Nanobody substitutions against a bacterial DUF600 family protein

The target is a bacterial protein of the DUF600 family, and the chain used here may be a single domain of it.

Target sequence: MDMLELQEQFIGELLDAITEPWERIEVHYENFAWSDGSSEIYVANRFLGDEKIDVDLSVEALDALAALQEHPPQGQSEAWTWLTFTLYATGKYHFDYQYGVPPLVAREIAANR

Starting nanobody (VHH) sequence: QGQLVESGGGLVQPGGSLRLSCADAGSISINYAMGWYRQAPGKERELVARISNDGSIYYADFVKGRFTISRDNAKSTLYLQMNSLKPEDTAMYYCAKRIFITPSSAVTYWGQGTRVTVSA

Co-folded model of the target and the binder:
């Protein structure tokens, strides 16, 4: 599957898990590789008016995000390590890819020292 | 945490069959997903099949009913039965285990892989 197909798969899995009304969905997803494994961490929320409600991502949604890491945006020499995703009720969405040590993984590492 | 050990790869003719095994010598965590991935030379690693933590099963579209994933909980072993093999299935096959630590975090372990070569 290519990047666009994986993005669409993730969105489909995300929406399958959300039956309540929403105006905006935000997902922050980190996947940071180390010697023989990786750490995944995410925070996902749906927004309606002033309400901010946690969303639990399914294994299927997480699989799509992890697979997306294997298909980096063209022209990038490094794999991204974390992303933010925003989806509006209008159907507009965007992915923003980030690099380096992800902020939530970094906080977890510091807490374990 | 134990290490994942794959076996069962080899050289096979088109139309042949192989059964891959992934022994999980590690913990009896109940909140994990396991799957098979493959990577051909020069290509990205791709998910082949997965058993989720709730027991649901996923197959990639290219499997088209040829492969069957299963798990023997008594032996802590994940299997991939591969039938009607094609040259396009030639790749390194990896077992992976995703352990969910909290609702929003997980750790994934990978095996070292087993080679599958399908050639006339």
């Amino acid at each position: 599957m290519d990047m666009l197909e994986l993005q669409e798969q993730f969105i489909g899995e995300l929406l399958d898990a959300i039956t309540e009304p929403w105006e905006r969905i935000e997902v922050h997803y980190e996947n940071f590789a180390w010697s023989d494994g990786s750490s995944e961490i995410y925070v996902a929320n749906r927004f309606l008016g002033d309400e901010k409600i946690d969303v639990d991502l399914s294994v299927e949604a997480l699989d799509a995000l992890a697979a997306l890491q294997e298909h980096p945006p063209q022209g990038q020499s490094e794999a991204w390590t974390w992303l933010t995703f925003t989806l509006y009720a209008t159907g507009k969405y965007h992915f923003d890819y980030q690099y380096g040590v992800p902020p939530l993984v970094a906080r977890e590492i510091a807490a374990n020292r | 945490q134990g290490q994942l050990v794959e076996s069962g790869g080899g050289l096979v003719q088109p139309g042949g069959s192989l059964r891959l095994s992934c022994a999980d010598a590690g913990s009896i965590s109940i909140n994990y997903a396991m799957g098979w991935y493959r990577q051909a030379p020069g290509k990205e690693r791709e998910l082949v099949a997965r058993i989720s933590n709730d027991g649901s099963i996923y197959y990639a579209d290219f499997v088209k009913g040829r492969f069957t994933i299963s798990r023997d909980n008594a032996k802590s072993t994940l299997y991939l039965q591969m039938n009607s093999l094609k040259p396009e299935d030639t790749a390194m096959y990896y077992c992976a285990k995703r352990i969910f630590i909290t609702p929003s975090s997980a750790v994934t372990y990978w095996g070292q892989g087993t080679r599958v070569t399908v050639s006339a």

The modelled site on the target includes helical residues Val59, Glu60, Leu62, Asp63 and Glu70, strand residues Trp34 and Gly37 through Tyr42, and loop residues Asp36 and His71. Numbering runs sequentially along each chain, not by an antibody scheme.

All structures here are predicted, and every effect on binding is judged from those computed interfaces rather than measured. Each nanobody mutant is compared with the parent sequence, meaning the best design up to that point.

What does S105R do in CDR3, where Ser105 has no assignable contacts because the starting nanobody cannot be placed reliably on the target? The mutant comes out about level in the prediction, and the parent sequence stays. Its placement is also uncertain, so an extra positive charge here seems insufficient to settle the binder on this acidic site.

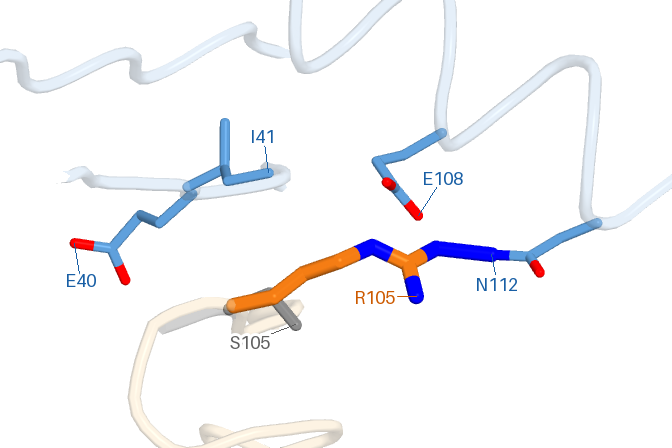
S105R with target Glu40, Ile41, Glu108 and Asn112; close-ups show the old side chain in gray, the new one in orange and target residues in blue. Throughout, dashed lines are the polar contacts of just the one model drawn; the text goes by what most predictions agree on, which may be fewer bonds.

How does R50A fare, trimming a CDR2 arginine of unknown contacts to a methyl group? It underperforms in silico and is dropped. Losing a positive charge could matter against an acidic surface, but neither model is dependable enough to show a lost partner.

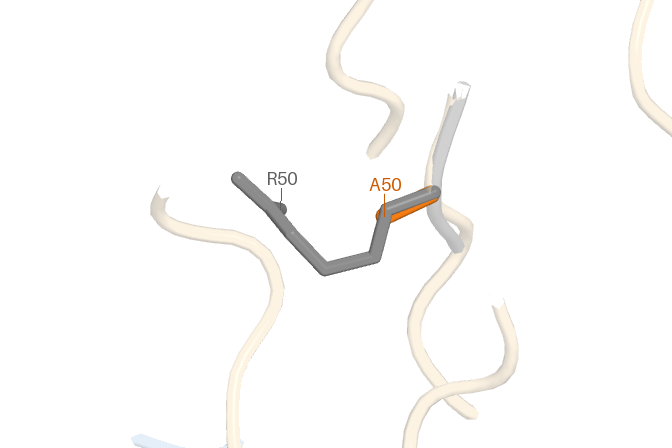
R50A, with the old binder laid onto the new pose and no target residue near enough to draw.

And R50Q, which gives the same unplaced arginine a long, polar, neutral replacement? This mutant is inferior by the score, again without a trustworthy pose. Arg50 stays, and the two results suggest that length and hydrogen bonding do not make up for its charge.

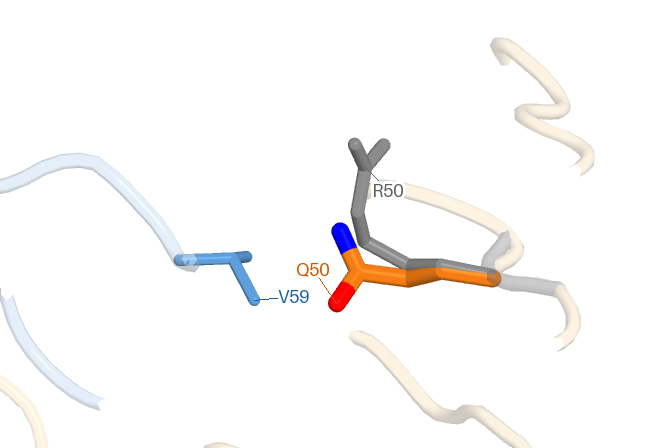
R50Q with target Val59, the old binder laid onto the new pose.

What follows from R98H, at a CDR3 arginine whose partners are likewise undefined? The modelled interaction gets weaker, so Arg98 is retained. Histidine is shorter and mostly uncharged, though there are no reliable contacts to explain the result.

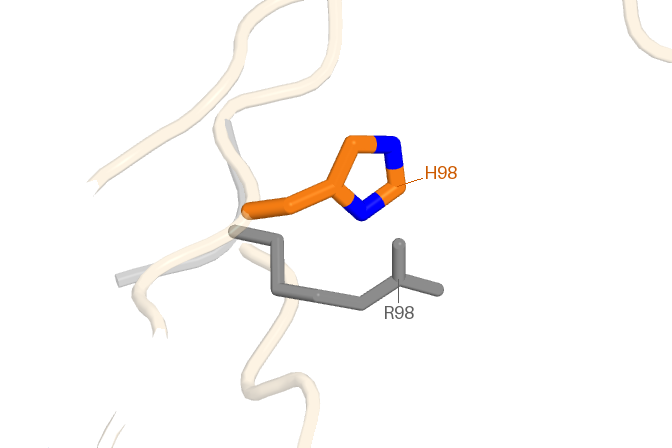
R98H, with the old binder laid onto the new pose and no target residue within drawing range.

How does S56N+S104I+Y109F compare, changing one CDR2 and two CDR3 residues that have no established contacts? It comes out behind in the prediction and is set aside. Each substitution removes a hydroxyl, but the complex remains uncertain and none can be singled out.

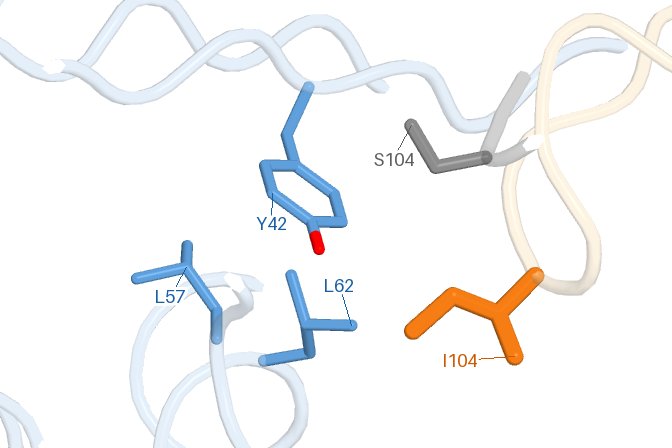
S104I with target Tyr42, Leu57 and Leu62, the old binder laid onto the new pose.

What does V107Y do, putting an aromatic ring where CDR3 has a valine with no known partner? The mutant is predicted to bind more tightly and becomes the parent sequence. The nanobody now takes a well-defined position, with its Tyr107 lying against target Trp34, Gly37, Ser38 and Ser39 and hydrogen bonding to target Asp36 and the Gly37 backbone. A broad ring with a polar tip probably suits this patch because it can cover the small residues while reaching hydrogen-bond partners.

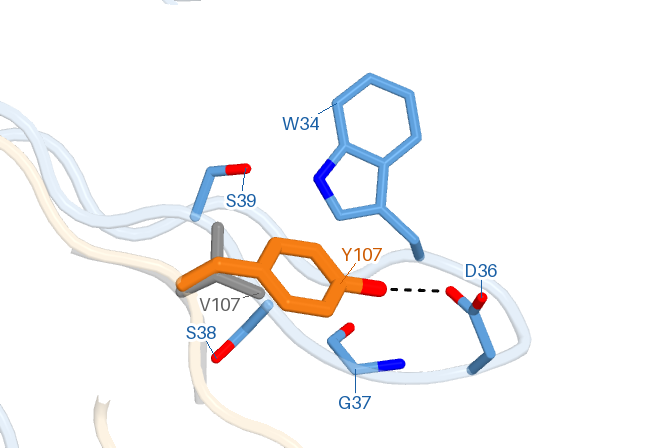
V107Y with target Trp34, Asp36, Gly37, Ser38 and Ser39.

What about R50A+S104A+Y109R? In the parent sequence, Arg50 rests against target Val59 and Asp63 and forms salt bridges with Glu60 and Asp63. Binder Ser104 contacts target Tyr42 and pairs with its backbone, while binder Tyr109 grazes target Asp36 and Gly37. The mutant falls far behind in the prediction and is discarded. It has no dependable pose, plausibly because the salt bridges are gone, although the other substitutions may contribute.

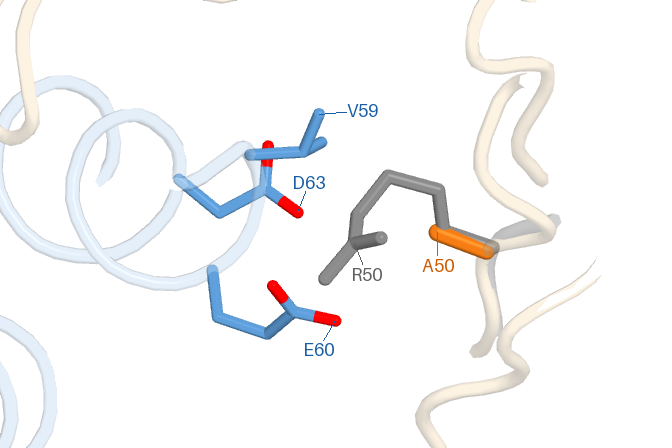
R50A with target Val59, Glu60 and Asp63, the mutant laid onto the earlier design's pose.

How does R50Y+N53Y+F100S fare? Besides the salt-bridging Arg50, it replaces binder Asn53, which brushes target Val59, and binder Phe100, which lightly meets target Val59 and Leu62. It is far inferior by the score and is not kept. The binder can no longer be placed with confidence. Charge, bulk and hydrophobicity all change opposite the same helix, so the cause cannot be assigned.

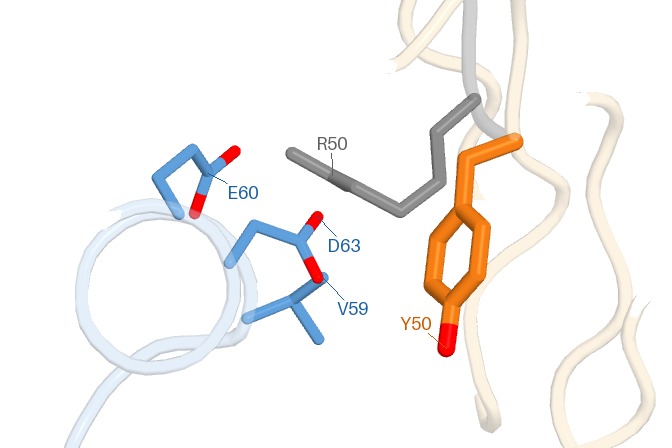
R50Y with target Val59, Glu60 and Asp63.

What happens with R98H+S104R+Y107Q? Binder Arg98 forms salt bridges with target Glu40 and Asp63, binder Ser104 pairs with target Tyr42, and binder Tyr107 covers the patch beside target Trp34. The modelled interaction gets much weaker, and the parent sequence stands. No reliable pose remains. Removing both the bridging charge and the ring is a likely cause, though their shares and that of S104R are unknown.

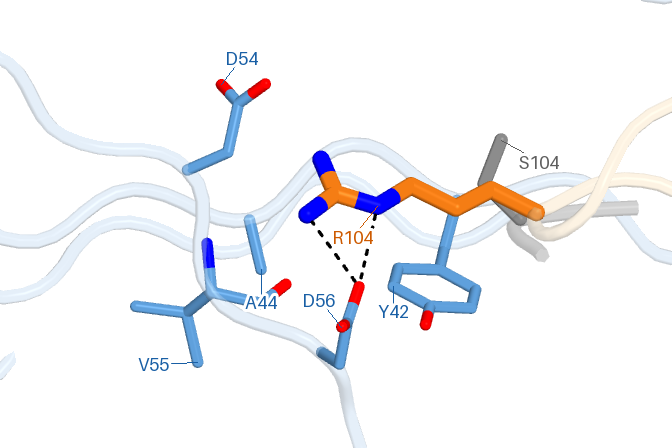
S104R with target Tyr42, Ala44, Asp54, Val55 and Asp56.

Does S56T matter, at a CDR2 serine that makes no consistent contact with the target? The mutant underperforms in silico, so Ser56 stays. Threonine finds no regular partner either, and elsewhere framework Glu44 loses its contact with target Glu70. The local contacts do not explain this outcome.

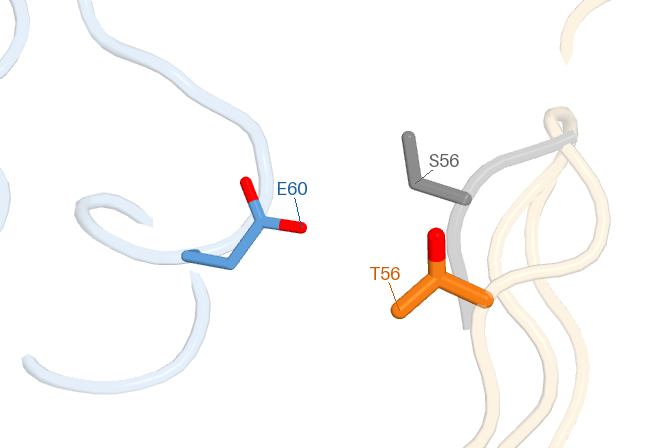
S56T with target Glu60.

What does R50Y do alone, replacing the arginine that bridges to target Glu60 and Asp63? The mutant is predicted to bind more weakly and is dropped. Its Tyr50 lies against target Val59 and Glu60 and hydrogen bonds to the latter. Binder Tyr37 gains packing and a hydrogen bond with target Asp63, binder Glu44 trades target Glu70 for a hydrogen bond to His71, and binder Pro103 loses its backbone hydrogen bond to target Tyr42. The new contacts apparently fail to repay these losses and the missing salt bridges.

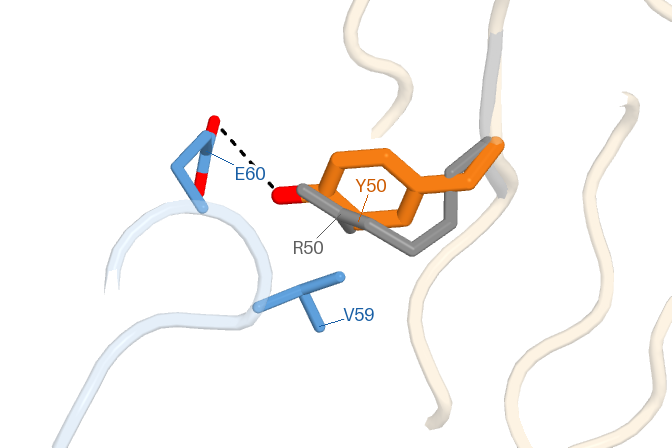
R50Y with target Val59 and Glu60, the old binder laid onto the new pose.

How does Y107M compare, exchanging the tyrosine that sits on target Trp34 and Gly37 to Ser39 and bonds to Asp36? It underperforms by a wide margin in silico, and Tyr107 is kept. This single substitution leaves the complex without a settled arrangement, suggesting that a flexible hydrophobic chain cannot stand in for the flat ring and its hydroxyl.

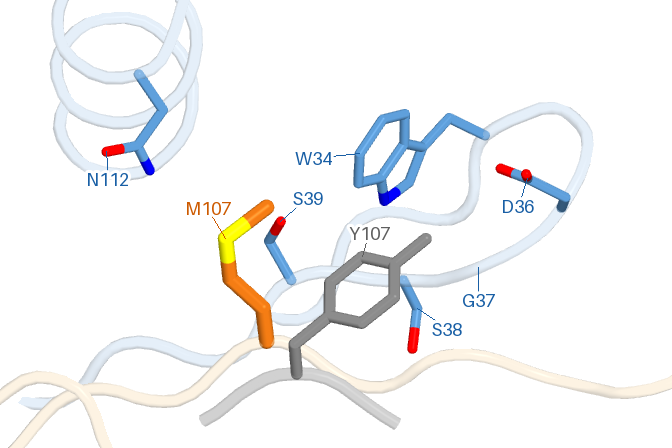
Y107M with target Trp34, Asp36, Gly37, Ser38, Ser39 and Asn112.

What comes of R50L+Y58D+T108V? Binder Arg50 holds its salt bridges, Tyr58 in CDR2 has no lasting target contact, and Thr108 in CDR3 pairs backbone to backbone with target Ser38. The mutant outperforms in silico, and all three substitutions pass into the parent sequence.

Binder Val108 keeps the backbone bond and adds packing against target Glu40. Binder Leu50 meets target Val59 and Glu60, binder Ala33 reaches target Val59, and binder Tyr37 packs and hydrogen bonds with target Asp63. Binder Asp58 touches target Glu60, but its charge sits near those of target Glu13 and Glu60. The added contacts may outweigh that repulsion and the lost salt bridges, though this mutant alone cannot apportion credit.

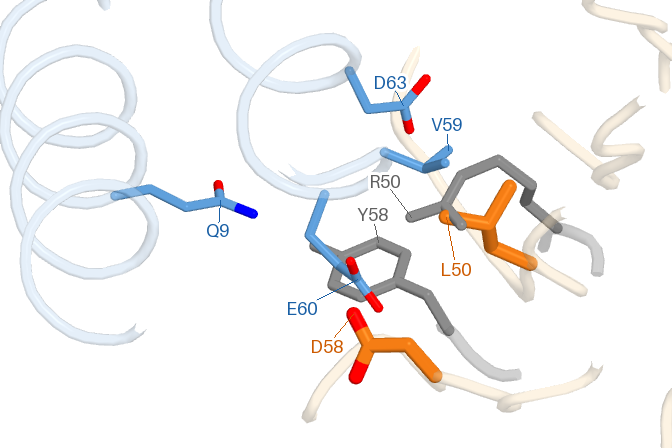
R50L+Y58D with target Gln9, Val59, Glu60 and Asp63.

Where does L50R+S105F+V108T land? In the parent sequence, Leu50 leans on target Val59 and Glu60, Ser105 on target Ile41, and Val108 on target Glu40. The mutant comes out behind in the prediction and is not carried forward. Its Arg50 bridges only to target Asp63, its Phe105 still meets target Ile41, and its Thr108 keeps the backbone bond without the Glu40 packing. Binder Tyr107 gains contact with target Ser39, while binder Ala33 and Tyr37 lose their hold on the helix. Lost packing may be responsible, but the three effects are entangled.

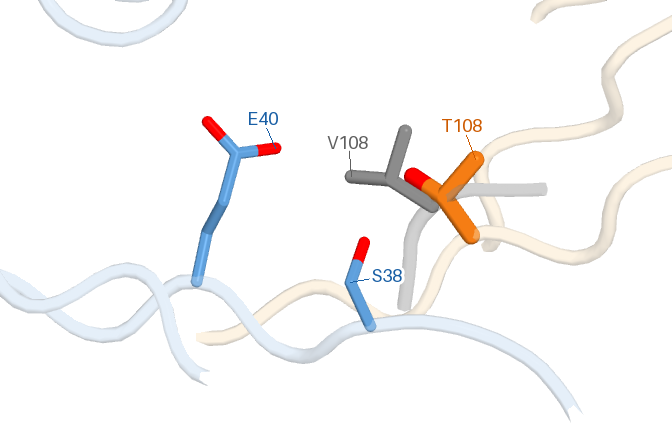
V108T, one of three substitutions in this mutant, with target Ser38 and Glu40.

What does V108T do by itself, at the valine that pairs with target Ser38 and rests on Glu40? The mutant is predicted to bind much more weakly, so Val108 stays. Threonine preserves the backbone pairing and hydrogen bonds to target Glu40 in place of packing. Binder Leu50 also loses contact with target Glu60, and binder Asp58 is no longer close to target Glu13. Since valine and threonine are similar in shape, the position seems to favor a nonpolar surface, perhaps because a hydroxyl must shed water to enter the interface.

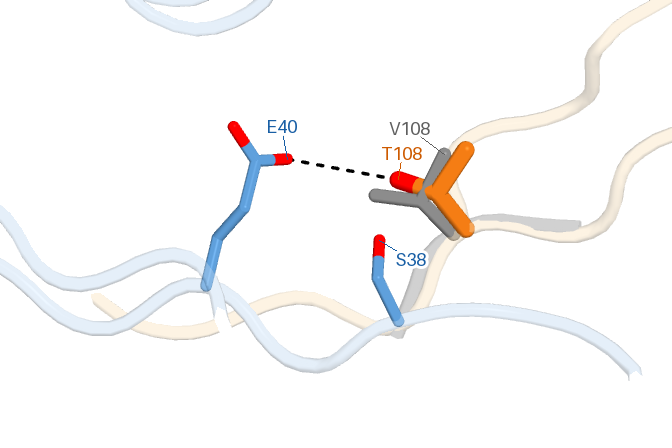
V108T alone, with target Ser38 and Glu40.

How does A33T+L50R+D58Y fare? Ala33 in CDR1 touches target Val59, binder Leu50 touches target Val59 and Glu60, and binder Asp58 lies near the like charges of target Glu13 and Glu60. The mutant is superior by the score and becomes the parent sequence.

Binder Thr33 keeps the contact with target Val59, binder Arg50 again bridges to both target Glu60 and Asp63, and binder Tyr58 has no regular partner. In the framework, Glu44 regains target Glu70, while Tyr37 loses target Asp63 and Arg45 loses a backbone hydrogen bond to target Glu70. Better charge matching with the acidic helix is a reasonable explanation, although no substitution is isolated.

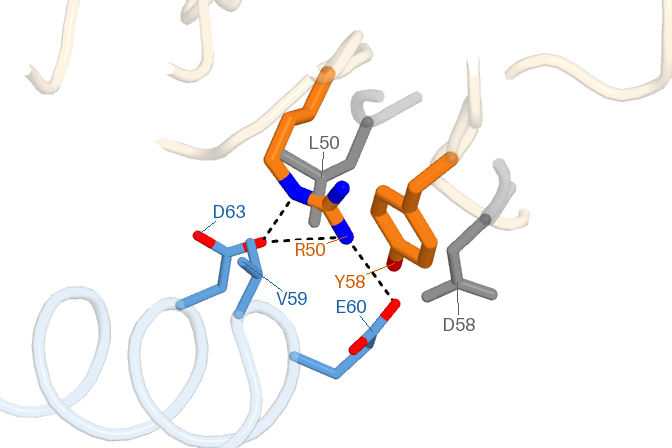
L50R+D58Y with target Val59, Glu60 and Asp63.

What is the effect of Y107V, where the tyrosine now lies against target Trp34, Asp36, Gly37 and Ser38 and hydrogen bonds to Asp36? The modelled interaction gets weaker, and Tyr107 is retained. Valine only skims target Ser38, probably because it is too short to cover the patch and has no polar tip.

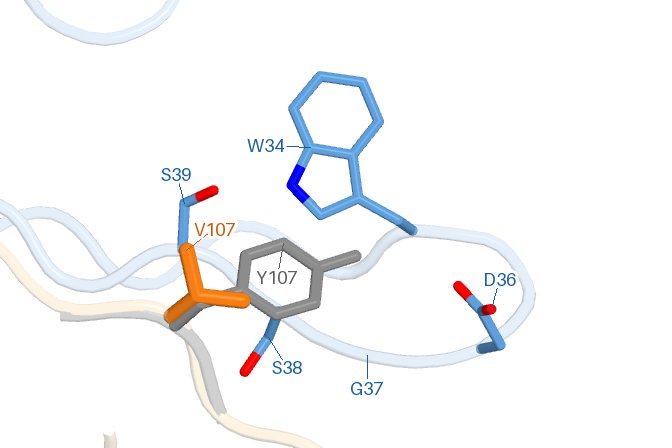
Y107V with target Trp34, Asp36, Gly37, Ser38 and Ser39.

The best design overall carries A33T+V107Y+T108V relative to the start. It comes out far ahead of the starting nanobody in the prediction, with a confidently modelled interface.

Final sequence: QGQLVESGGGLVQPGGSLRLSCADAGSISINYTMGWYRQAPGKERELVARISNDGSIYYADFVKGRFTISRDNAKSTLYLQMNSLKPEDTAMYYCAKRIFITPSSAYVYWGQGTRVTVSA

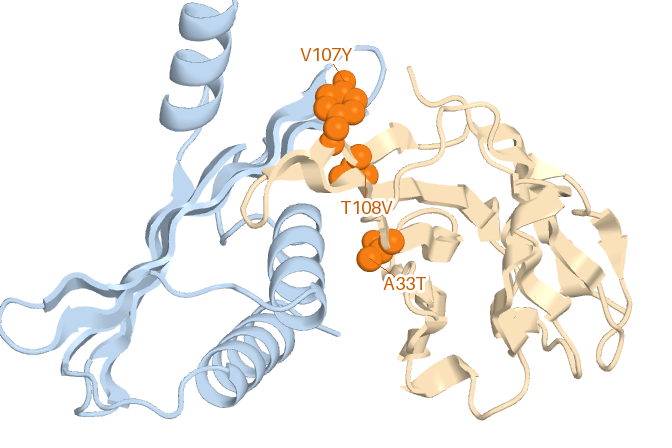
The whole final complex, with the target in pale blue, the binder in pale orange and the side chains that differ from the start as orange spheres.

What, then, does this target want from a binder? The predictions favor a CDR3 that runs along the target strand, with binder Ser104, Ala106 and Val108 making backbone hydrogen bonds to target Tyr42, Glu40 and Ser38, respectively. Two binder side chains there have the clearest support. Position 107 favors tyrosine, whose ring and hydroxyl suit target Trp34 and Asp36, and position 108 favors nonpolar valine against target Glu40.

Opposite the acidic residues, the predictions favor long, positive side chains: binder Arg50 for target Glu60 and Asp63, and binder Arg98 for target Glu40 and Asp63. Leucine at binder position 50 is tolerated in one combination but is never tested alone. Binder Thr33 and Phe100 cover target Val59 and Leu62, and framework Glu44, Arg45 and Leu47 add contacts around target Asp63, Glu70 and His71, though their separate contributions are untested.

The predictions argue against valine or methionine at binder position 107, threonine at 108 or 56, histidine at 98, and alanine, glutamine or tyrosine at 50. More tentatively, they also favor keeping negative charge on the binder away from target Glu13 and Glu60.